# Mutations in an antibody Fv modelled against a Pseudogymnoascus protein

The target was an ABM domain-containing protein from an unclassified Pseudogymnoascus.

Target sequence: MAVDVIATIYAAPGKVDRVAELLGNHANWVQTNEPRTLRYELKRQVDSKTKVEELVMIETYADMEAIKEHGGTKEFRALGKILKEEGLVTAPTQIRFVKHVAGFSRL

Starting Fv, with each chain numbered sequentially: VH: EVKLEESGGGLVQPGGSMKLSCAASGFTFSKFSSDWVRQSPEKGLEWVAEIENKLHNYATNYAESVKGRFTISRDDSRSVVYLQMNNLKPEDTGIYYCTGFYPTYWGQGTTLTVSS VL: DIVLTQSPASLAVSLGQRATISCRASESLDAGGRLYLNWFQQKAGQPPKFLIYAAQLLDSGVPARFSGSGSGTDFSLIIHPVEEDDTAVYFCQQGADDKITFGGGTKLEIK

Computed backbone of the complex, before any changes:
Amino acid sequence: MAVDVIATIYAAPGKVDRVAELLGNHANWVQTNEPRTLRYELKRQVDSKTKVEELVMIETYADMEAIKEHGGTKEFRALGKILKEEGLVTAPTQIRFVKHVAGFSRL
Amino acid sequence: EVKLEESGGGLVQPGGSMKLSCAASGFTFSKFSSDWVRQSPEKGLEWVAEIENKLHNYATNYAESVKGRFTISRDDSRSVVYLQMNNLKPEDTGIYYCTGFYPTYWGQGTTLTVSS
Amino acid sequence: DIVLTQSPASLAVSLGQRATISCRASESLDAGGRLYLNWFQQKAGQPPKFLIYAAQLLDSGVPARFSGSGSGTDFSLIIHPVEEDDTAVYFCQQGADDKITFGGGTKLEIK
């Protein structure tokens, strides 16, 4: 059963480009090394009425084993360490595990 | 089906040595890190050691309580993880579990008793 | 090292009622967009069995009466309704650093 995740990352002021770079580099590693991670897309909110420093990761894993594999890689754990140690985020990541209810993708 | 089978446990005197083995099957063992975790009534579940895959140069990490005495190693061609334990102490007594994939898979355990 | 403190150490719950098990971490377990807090169930004479990933996601085949919640340093495992098969010791486990740490366990009994 596929596992879908929507994660919101709260970049610190002035750090959104650095966070996006780190997450984007990791997405490239995932594309090469985690074939059972079916979707791993970094997006940024376009509504900027309040200068939002939020990034959104949209993820799909083939099953529970795939998401556990992803979360357990040294590369992903190192990313988390860098975000904490360099002060790149202001709040814990908001993580939602979601499932399909309705709708489609033309992709 | 995924299987992890530990072996090599037994009774040993303090100061002695023992080598544990863990045979893995049912998944691509070489892609993942592997860990040893032990369990005793006094300390509960206690992580012991980790060995990374080839991509991460087989890097190892150890619990402070076993550094310098225990050595984790792996043979990817045979899908086996080893734990060499030297200078054993009574507090090393417990059930030793081999785990795979950030401890998703667990073996049945092998018992080590360190006693006079 | 990150310390996990479970409470209570033991718990007796009537069949059909709610069991709540707490796990508190000495540091936040949010790392890189994951809550690195897992739950395990261990029945007598058996190895630990994986129960909940990332504080809230049930492992395959785990009954819906199990649930997990929490973030940061405070986490809960909830079993409702409790059934006889739930007699076990429950452990929280963290992997937010380079080491794996387990809580001391909570023994659940059906009274």
């Amino acid at each position: 059963m596929a596992v879908d995740v929507i994660a919101t990352i709260y970049a610190a002021p002035g750090k959104v480009d650095r966070v996006a770079e780190l997450l984007g580099n990791h997405a490239n590693w995932v594309q090469t090394n985690e074939p059972r991670t079916l979707r791993y897309e970094l997006k940024r909110q376009v509504d900027s009425k309040t200068k939002v420093e939020e990034l959104v990761m949209i993820e799909t894993y083939a099953d529970m084993e795939a998401i556990k594999e992803h979360g357990g890689t040294k590369e992903f754990r190192a990313l988390g360490k860098i975000l904490k140690e360099e002060g790149l985020v202001t709040a814990p990541t908001q993580i939602r595990f979601v499932k399909h209810v309705a709708g489609f993708s033309r992709l | 089906e995924v299987k992890l089978e530990e072996s090599g446990g037994g009774l040993v005197q303090p100061g002695g040595s023992m080598k544990l083995s863990c045979a893995a099957s049912g998944f691509t063992f070489s892609k993942f890190s592997s860990d040893w975790v032990r369990q005793s009534p006094e300390k509960g579940l206690e992580w012991v050691a980790e060995i990374e895959n080839k991509l991460h140069n087989y890097a190892t990490n150890y619990a402070e309580s076993v550094k310098g005495r225990f050595t984790i190693s792996r043979d990817d061609s045979r899908s086996v993880v080893y734990l060499q334990m030297n200078n054993l102490k009574p507090e090393d007594t417990g059930i030793y579990y081999c785990t795979g994939f950030y401890p998703t898979y667990w073996g049945q355990g092998t018992t080590l008793t360190v006693s006079s | 090292d990150i310390v996990l403190t479970q409470s209570p150490a033991s718990l007796a719950v009537s069949l059909g009622q709610r069991a709540t098990i707490s796990c508190r971490a000495s540091e936040s377990l949010d790392a890189g967009g994951r809550l690195y807090l897992n739950w395990f169930q261990q029945k007598a004479g058996q190895p630990p069995k994986f129960l909940i990933y990332a504080a809230q996601l049930l492992d395959s085949g785990v009954p819906a009466r199990f649930s997990g919640s929490g973030s940061g340093t405070d986490f809960s495992l909830i079993i409702h309704p409790v059934e006889e098969d739930d007699t076990a010791v429950y452990f929280c486990q963290q992997g937010a650093d380079d080491k794996i740490t387990f809580g001391g366990g909570t023994k659940l009994e059906i009274k």

All structures and binding changes were computed by a predictive model, not measured.

## 1. Light-chain Ser60 and Asp98

The first design had methionine in place of light-chain Ser60 and glutamate in place of light-chain Asp98. The original residues grazed target Met64 and Arg77, respectively. The model suggested that the pair greatly hindered recognition. No reliable pose emerged to implicate either mutation, and the starting design remained the current lead.

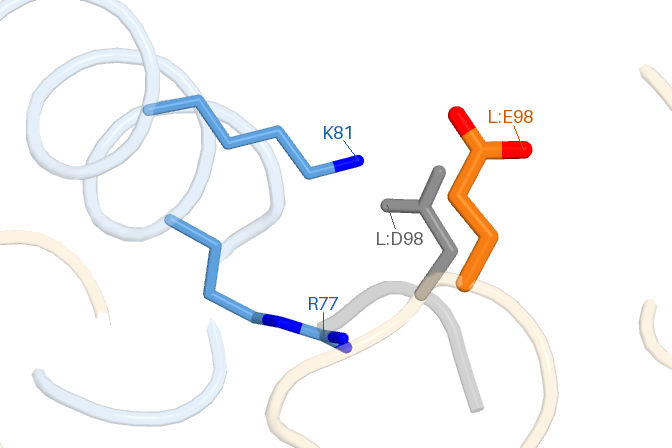
Glutamate (orange, new) in place of light-chain Asp98 (gray, old), with target Arg77 and Lys81 (blue). Each close-up shows one of several predicted models, with close polar atoms joined by dashes; the text counts only contacts that most of the models share.

## 2. Light-chain Gly32

Leucine was put in place of light-chain Gly32, which in CDR-L1 only brushed target Phe76, Gly80 and Leu83. Predicted binding placed this design far above the current lead, and the mutation was carried forward. Leu32 packed against all three residues and target Leu79. It probably filled a hydrophobic patch on the helix that glycine had left uncovered.

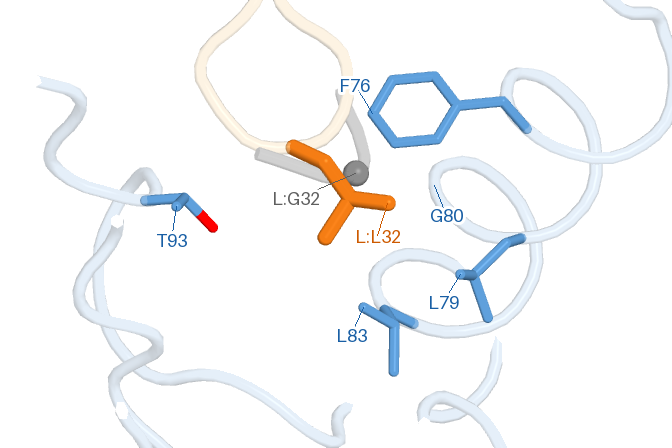
Leucine in place of light-chain Gly32, with target Phe76, Leu79, Gly80 and Leu83.

## 3. Light-chain Tyr53 and Asp59

This design had arginine in place of light-chain Tyr53 and leucine in place of light-chain Asp59. Both originals met target Lys68, through packing and a salt bridge, respectively. Modelled engagement was sharply reduced, and neither mutation was kept. The binder could not be placed with confidence. Adding a positive charge and removing a negative one beside a lysine was plausibly unfavorable.

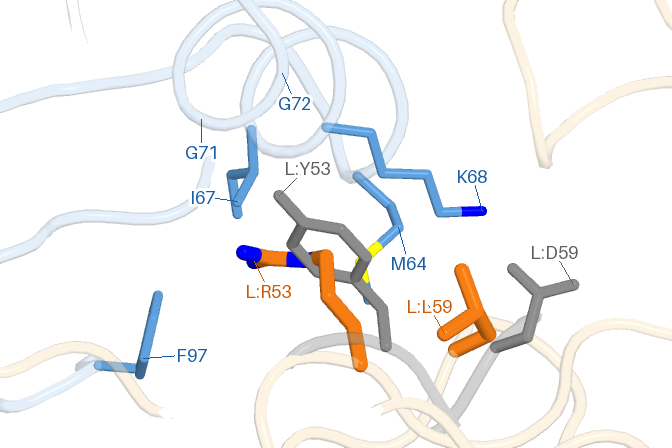
Arginine and leucine in place of light-chain Tyr53 and Asp59, overlaid on the earlier pose, with target Met64, Ile67 and Lys68.

## 4. Light-chain Ala31 and Gly95

Leucine went in place of light-chain Ala31, which skimmed target Phe76, and threonine in place of light-chain Gly95, whose backbone hydrogen-bonded to target Arg77. With both present, predicted binding appeared enhanced, and this design became the current lead.

Leu31 lay against target Arg77, Gly80 and Lys81, while Thr95 kept the backbone bond. Heavy-chain Glu50 gained a salt bridge to target Lys74, and light-chain Arg34 lost its links to target Glu59 and Tyr61. Wider coverage of the helix may have helped, but neither mutation was tested alone.

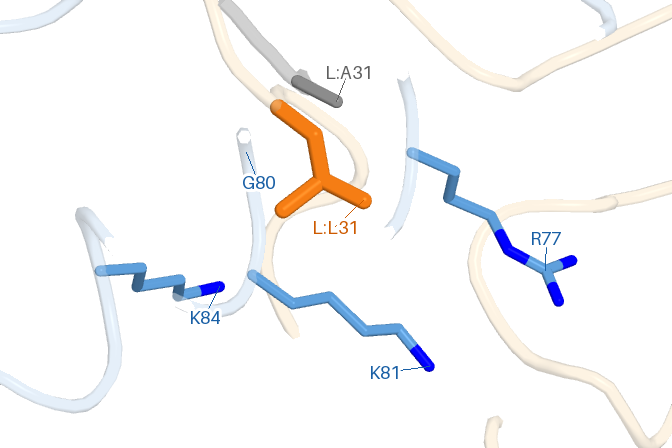
Leucine in place of light-chain Ala31, with target Arg77, Gly80, Lys81 and Lys84.

## 5. Light-chain Leu32

Valine was tried in place of light-chain Leu32, which rested on target Phe76, Leu79 and Leu83. The computed effect on binding was negative, so leucine stayed. Val32 contacted target Gly80, Leu83 and Val89 but no longer packed against Phe76 or Leu79, suggesting that this hydrophobic site needed leucine's reach.

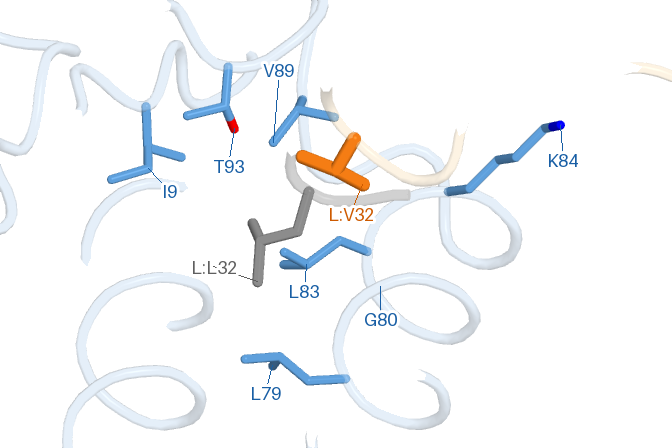
Valine in place of light-chain Leu32, with target Leu79, Gly80, Leu83 and Val89.

## 6. Heavy-chain Tyr102

Glutamine was put in place of heavy-chain Tyr102 in CDR-H3. The tyrosine had packed against target Lys68, Glu69 and Gly72 and hydrogen-bonded to the Glu69 backbone. The model suggested essentially unchanged recognition, and the current lead stood. Gln102 contacted target Gly72 and bonded to its backbone, so the ring's broader packing seemed dispensable.

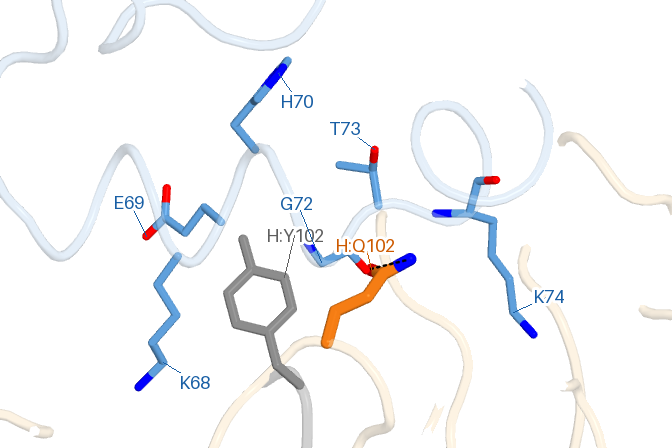
Glutamine in place of heavy-chain Tyr102, with target Lys68, Glu69 and Gly72.

## 7. Heavy-chain Glu52

This design had phenylalanine in place of heavy-chain Glu52, a CDR-H2 residue that lay against target Lys74 and formed a salt bridge with it. The prediction put it far below the current lead, and it was dropped. Phe52 still touched the lysine but could not pair with its charge. The bridge from heavy-chain Glu50 also vanished, as did CDR-L3 backbone bonds to target Arg77 and Lys81. Packing apparently could not replace charge pairing here.

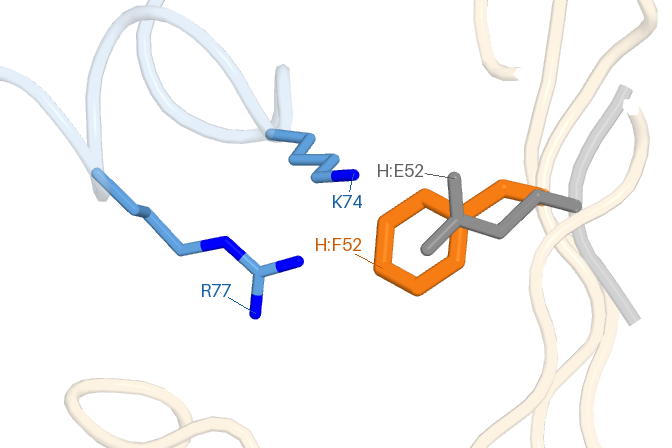
Phenylalanine in place of heavy-chain Glu52, with target Lys74 and Arg77.

## 8. Light-chain Leu32 and Gly33

Arginine went in place of light-chain Leu32, which covered target Phe76, Leu79 and Leu83, and asparagine in place of light-chain Gly33, which grazed target Thr93 and Ile95. Predicted engagement fell steeply, and the pair was discarded.

Arg32 kept that packing and hydrogen-bonded to target His26, while Asn33 bonded to the target Thr93 backbone. These added contacts did not explain the decline. Burying a charge or losing glycine's flexibility may have been costly, but the two could not be separated.

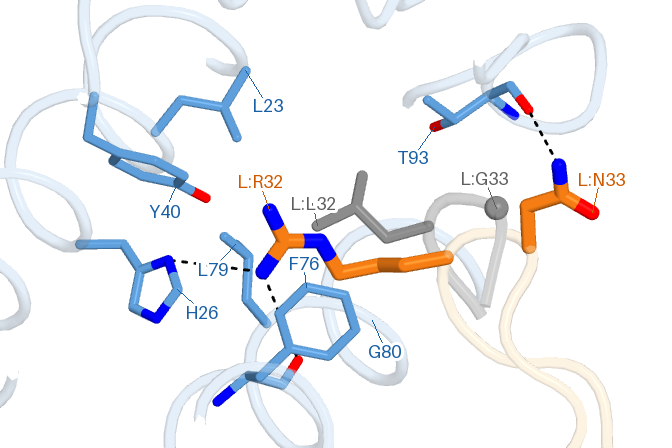
Arginine and asparagine in place of light-chain Leu32 and Gly33, with target His26, Phe76, Leu79 and Thr93.

## 9. Heavy-chain Tyr102

Glutamate was tried in place of heavy-chain Tyr102, which spanned target Lys68, Glu69 and Gly72. In its presence, modelled binding appeared unaffected, and tyrosine was retained. Glu102 scarcely reached target Gly72, while heavy-chain Pro103 picked up contact with target Lys68. As with glutamine, the position seemed tolerant.

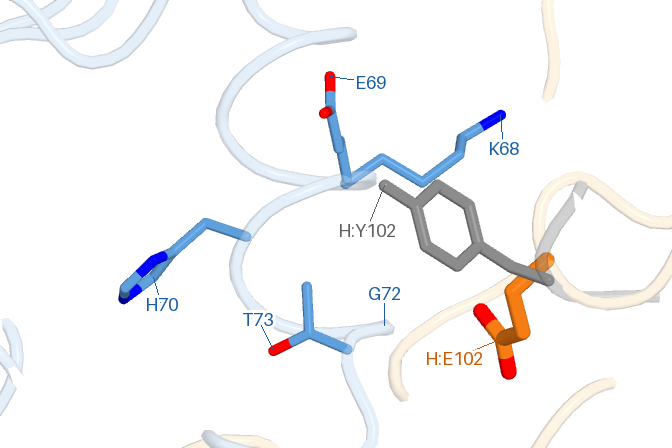
Glutamate in place of heavy-chain Tyr102, with target Lys68, Glu69 and Gly72.

## 10. Light-chain Asp59

Phenylalanine was put in place of light-chain Asp59 in CDR-L2, which formed a salt bridge with target Lys68 but sat near the like-charged target Glu65. The predicted effect on binding was negative, and aspartate stayed. Phe59 made only glancing contact with the lysine. Losing the bridge probably outweighed any relief from repulsion.

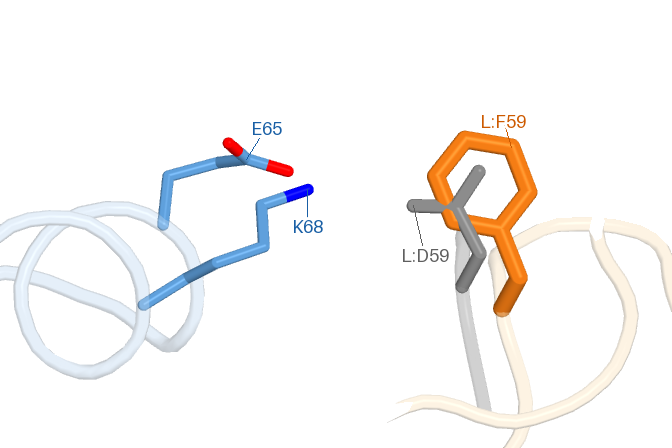
Phenylalanine in place of light-chain Asp59, with target Glu65 and Lys68.

## 11. Heavy-chain Leu55

This design had isoleucine in place of heavy-chain Leu55, which leaned on target Trp29 from CDR-H2. The model indicated no real change in recognition, and the mutation was not adopted. Ile55 gave up that packing and only brushed target Asn33 and Glu75, implying that the tryptophan contact contributed little.

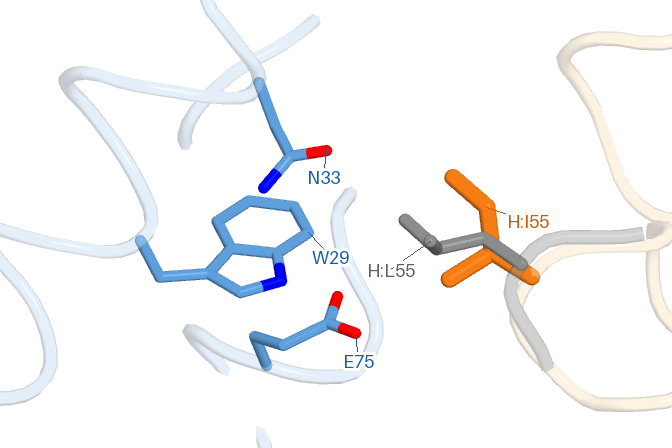
Isoleucine in place of heavy-chain Leu55, with target Trp29, Asn33 and Glu75.

## 12. Heavy-chain His56 and light-chain Lys99

Asparagine went in place of heavy-chain His56, which hydrogen-bonded to target Glu75, and proline in place of light-chain Lys99, which had no lasting target contact. Computed binding was about level with the current lead, which was kept. Asn56 merely grazed Glu75, and Pro99 made no consistent contact. The histidine's hydrogen bond therefore seemed inessential, at least in this combination.

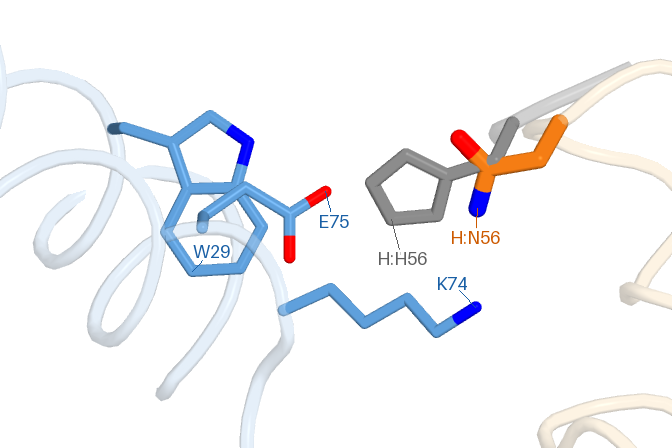
Asparagine in place of heavy-chain His56, with target Trp29, Lys74 and Glu75.

## 13. Light-chain Ser28

Valine was tried in place of light-chain Ser28, a CDR-L1 residue in marginal contact with target Lys84. Predicted engagement was comparable to the current lead, and serine remained. Val28 touched the lysine just as lightly, probably lying too far out for added hydrophobicity to matter.

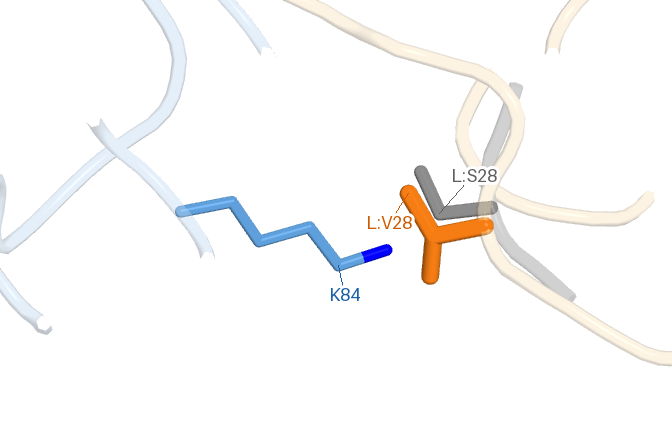
Valine in place of light-chain Ser28, with target Lys84.

## 14. Light-chain Tyr53

Histidine was put in place of light-chain Tyr53, a framework residue that packed against target Lys68 and hydrogen-bonded to the target Met64 backbone. With histidine present, modelled binding appeared unaffected, and the current lead stood. His53 lost the bond but kept the packing, suggesting that a smaller ring sufficed.

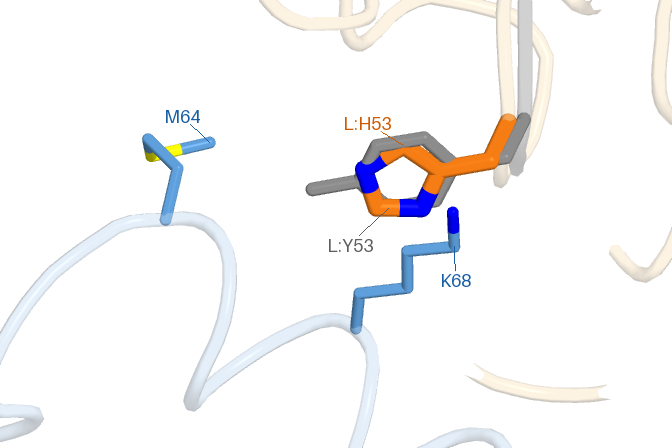
Histidine in place of light-chain Tyr53, with target Met64 and Lys68.

## 15. Heavy-chain Pro103

This design had phenylalanine in place of heavy-chain Pro103, a CDR-H3 residue without persistent target contact. The predicted effect on binding was positive, and the mutation was kept. Phe103 had no stable contact either, but new packing appeared between heavy-chain Phe101 and target Glu65, light-chain Arg34 and target Phe76, and light-chain Leu57 and target Phe97. The benefit was presumably indirect, perhaps through a change in loop shape.

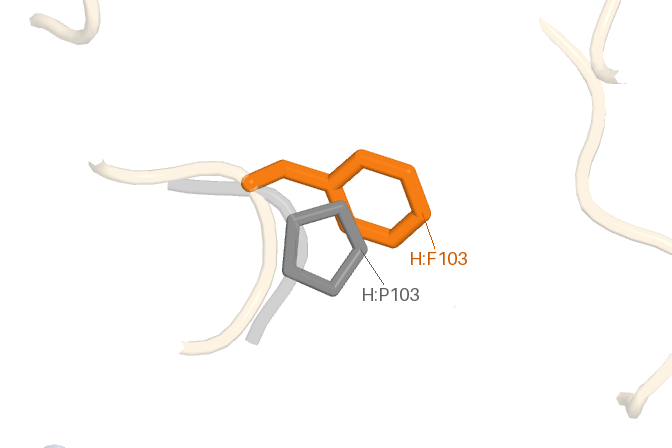
Phenylalanine in place of heavy-chain Pro103, with no target residue near enough to be drawn.

## Final design and target preferences

Design 15 was the best overall, with predicted binding far above the start. It carried light-chain Leu31, Leu32 and Thr95 and heavy-chain Phe103.

Final sequence: VH: EVKLEESGGGLVQPGGSMKLSCAASGFTFSKFSSDWVRQSPEKGLEWVAEIENKLHNYATNYAESVKGRFTISRDDSRSVVYLQMNNLKPEDTGIYYCTGFYFTYWGQGTTLTVSS VL: DIVLTQSPASLAVSLGQRATISCRASESLDLLGRLYLNWFQQKAGQPPKFLIYAAQLLDSGVPARFSGSGSGTDFSLIIHPVEEDDTAVYFCQQTADDKITFGGGTKLEIK

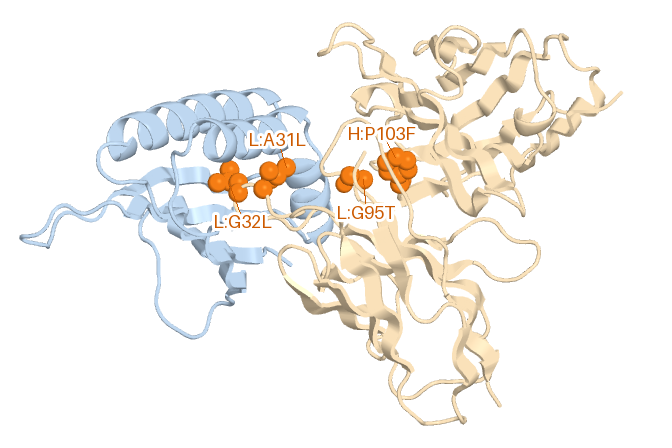
The final complex, with the target pale blue, the binder pale orange and side chains that differ from the start as orange spheres.

The predictions favored hydrophobic CDR-L1 side chains along the target helix from Phe76 to Lys84. The clearest case was leucine at light-chain position 32, which outperformed both glycine and valine. Light-chain Leu31 and Thr95 were supported only as a pair, and heavy-chain Phe103 seemed to help indirectly.

They also favored acidic partners for target lysines: heavy-chain Glu52, joined by Glu50, for Lys74, and light-chain Asp59 for Lys68. Either tyrosine or histidine at light-chain position 53 suited the packing against Lys68. Heavy-chain positions 55, 56 and 102 and light-chain positions 28 and 99 tolerated the mutations tried, without gain.

The predictions argued against replacing heavy-chain Glu52 or light-chain Asp59 with hydrophobic residues. They also disfavored three light-chain pairs, Arg32 with Asn33, Arg53 with Leu59, and Met60 with Glu98, although each mutation's share remained unresolved.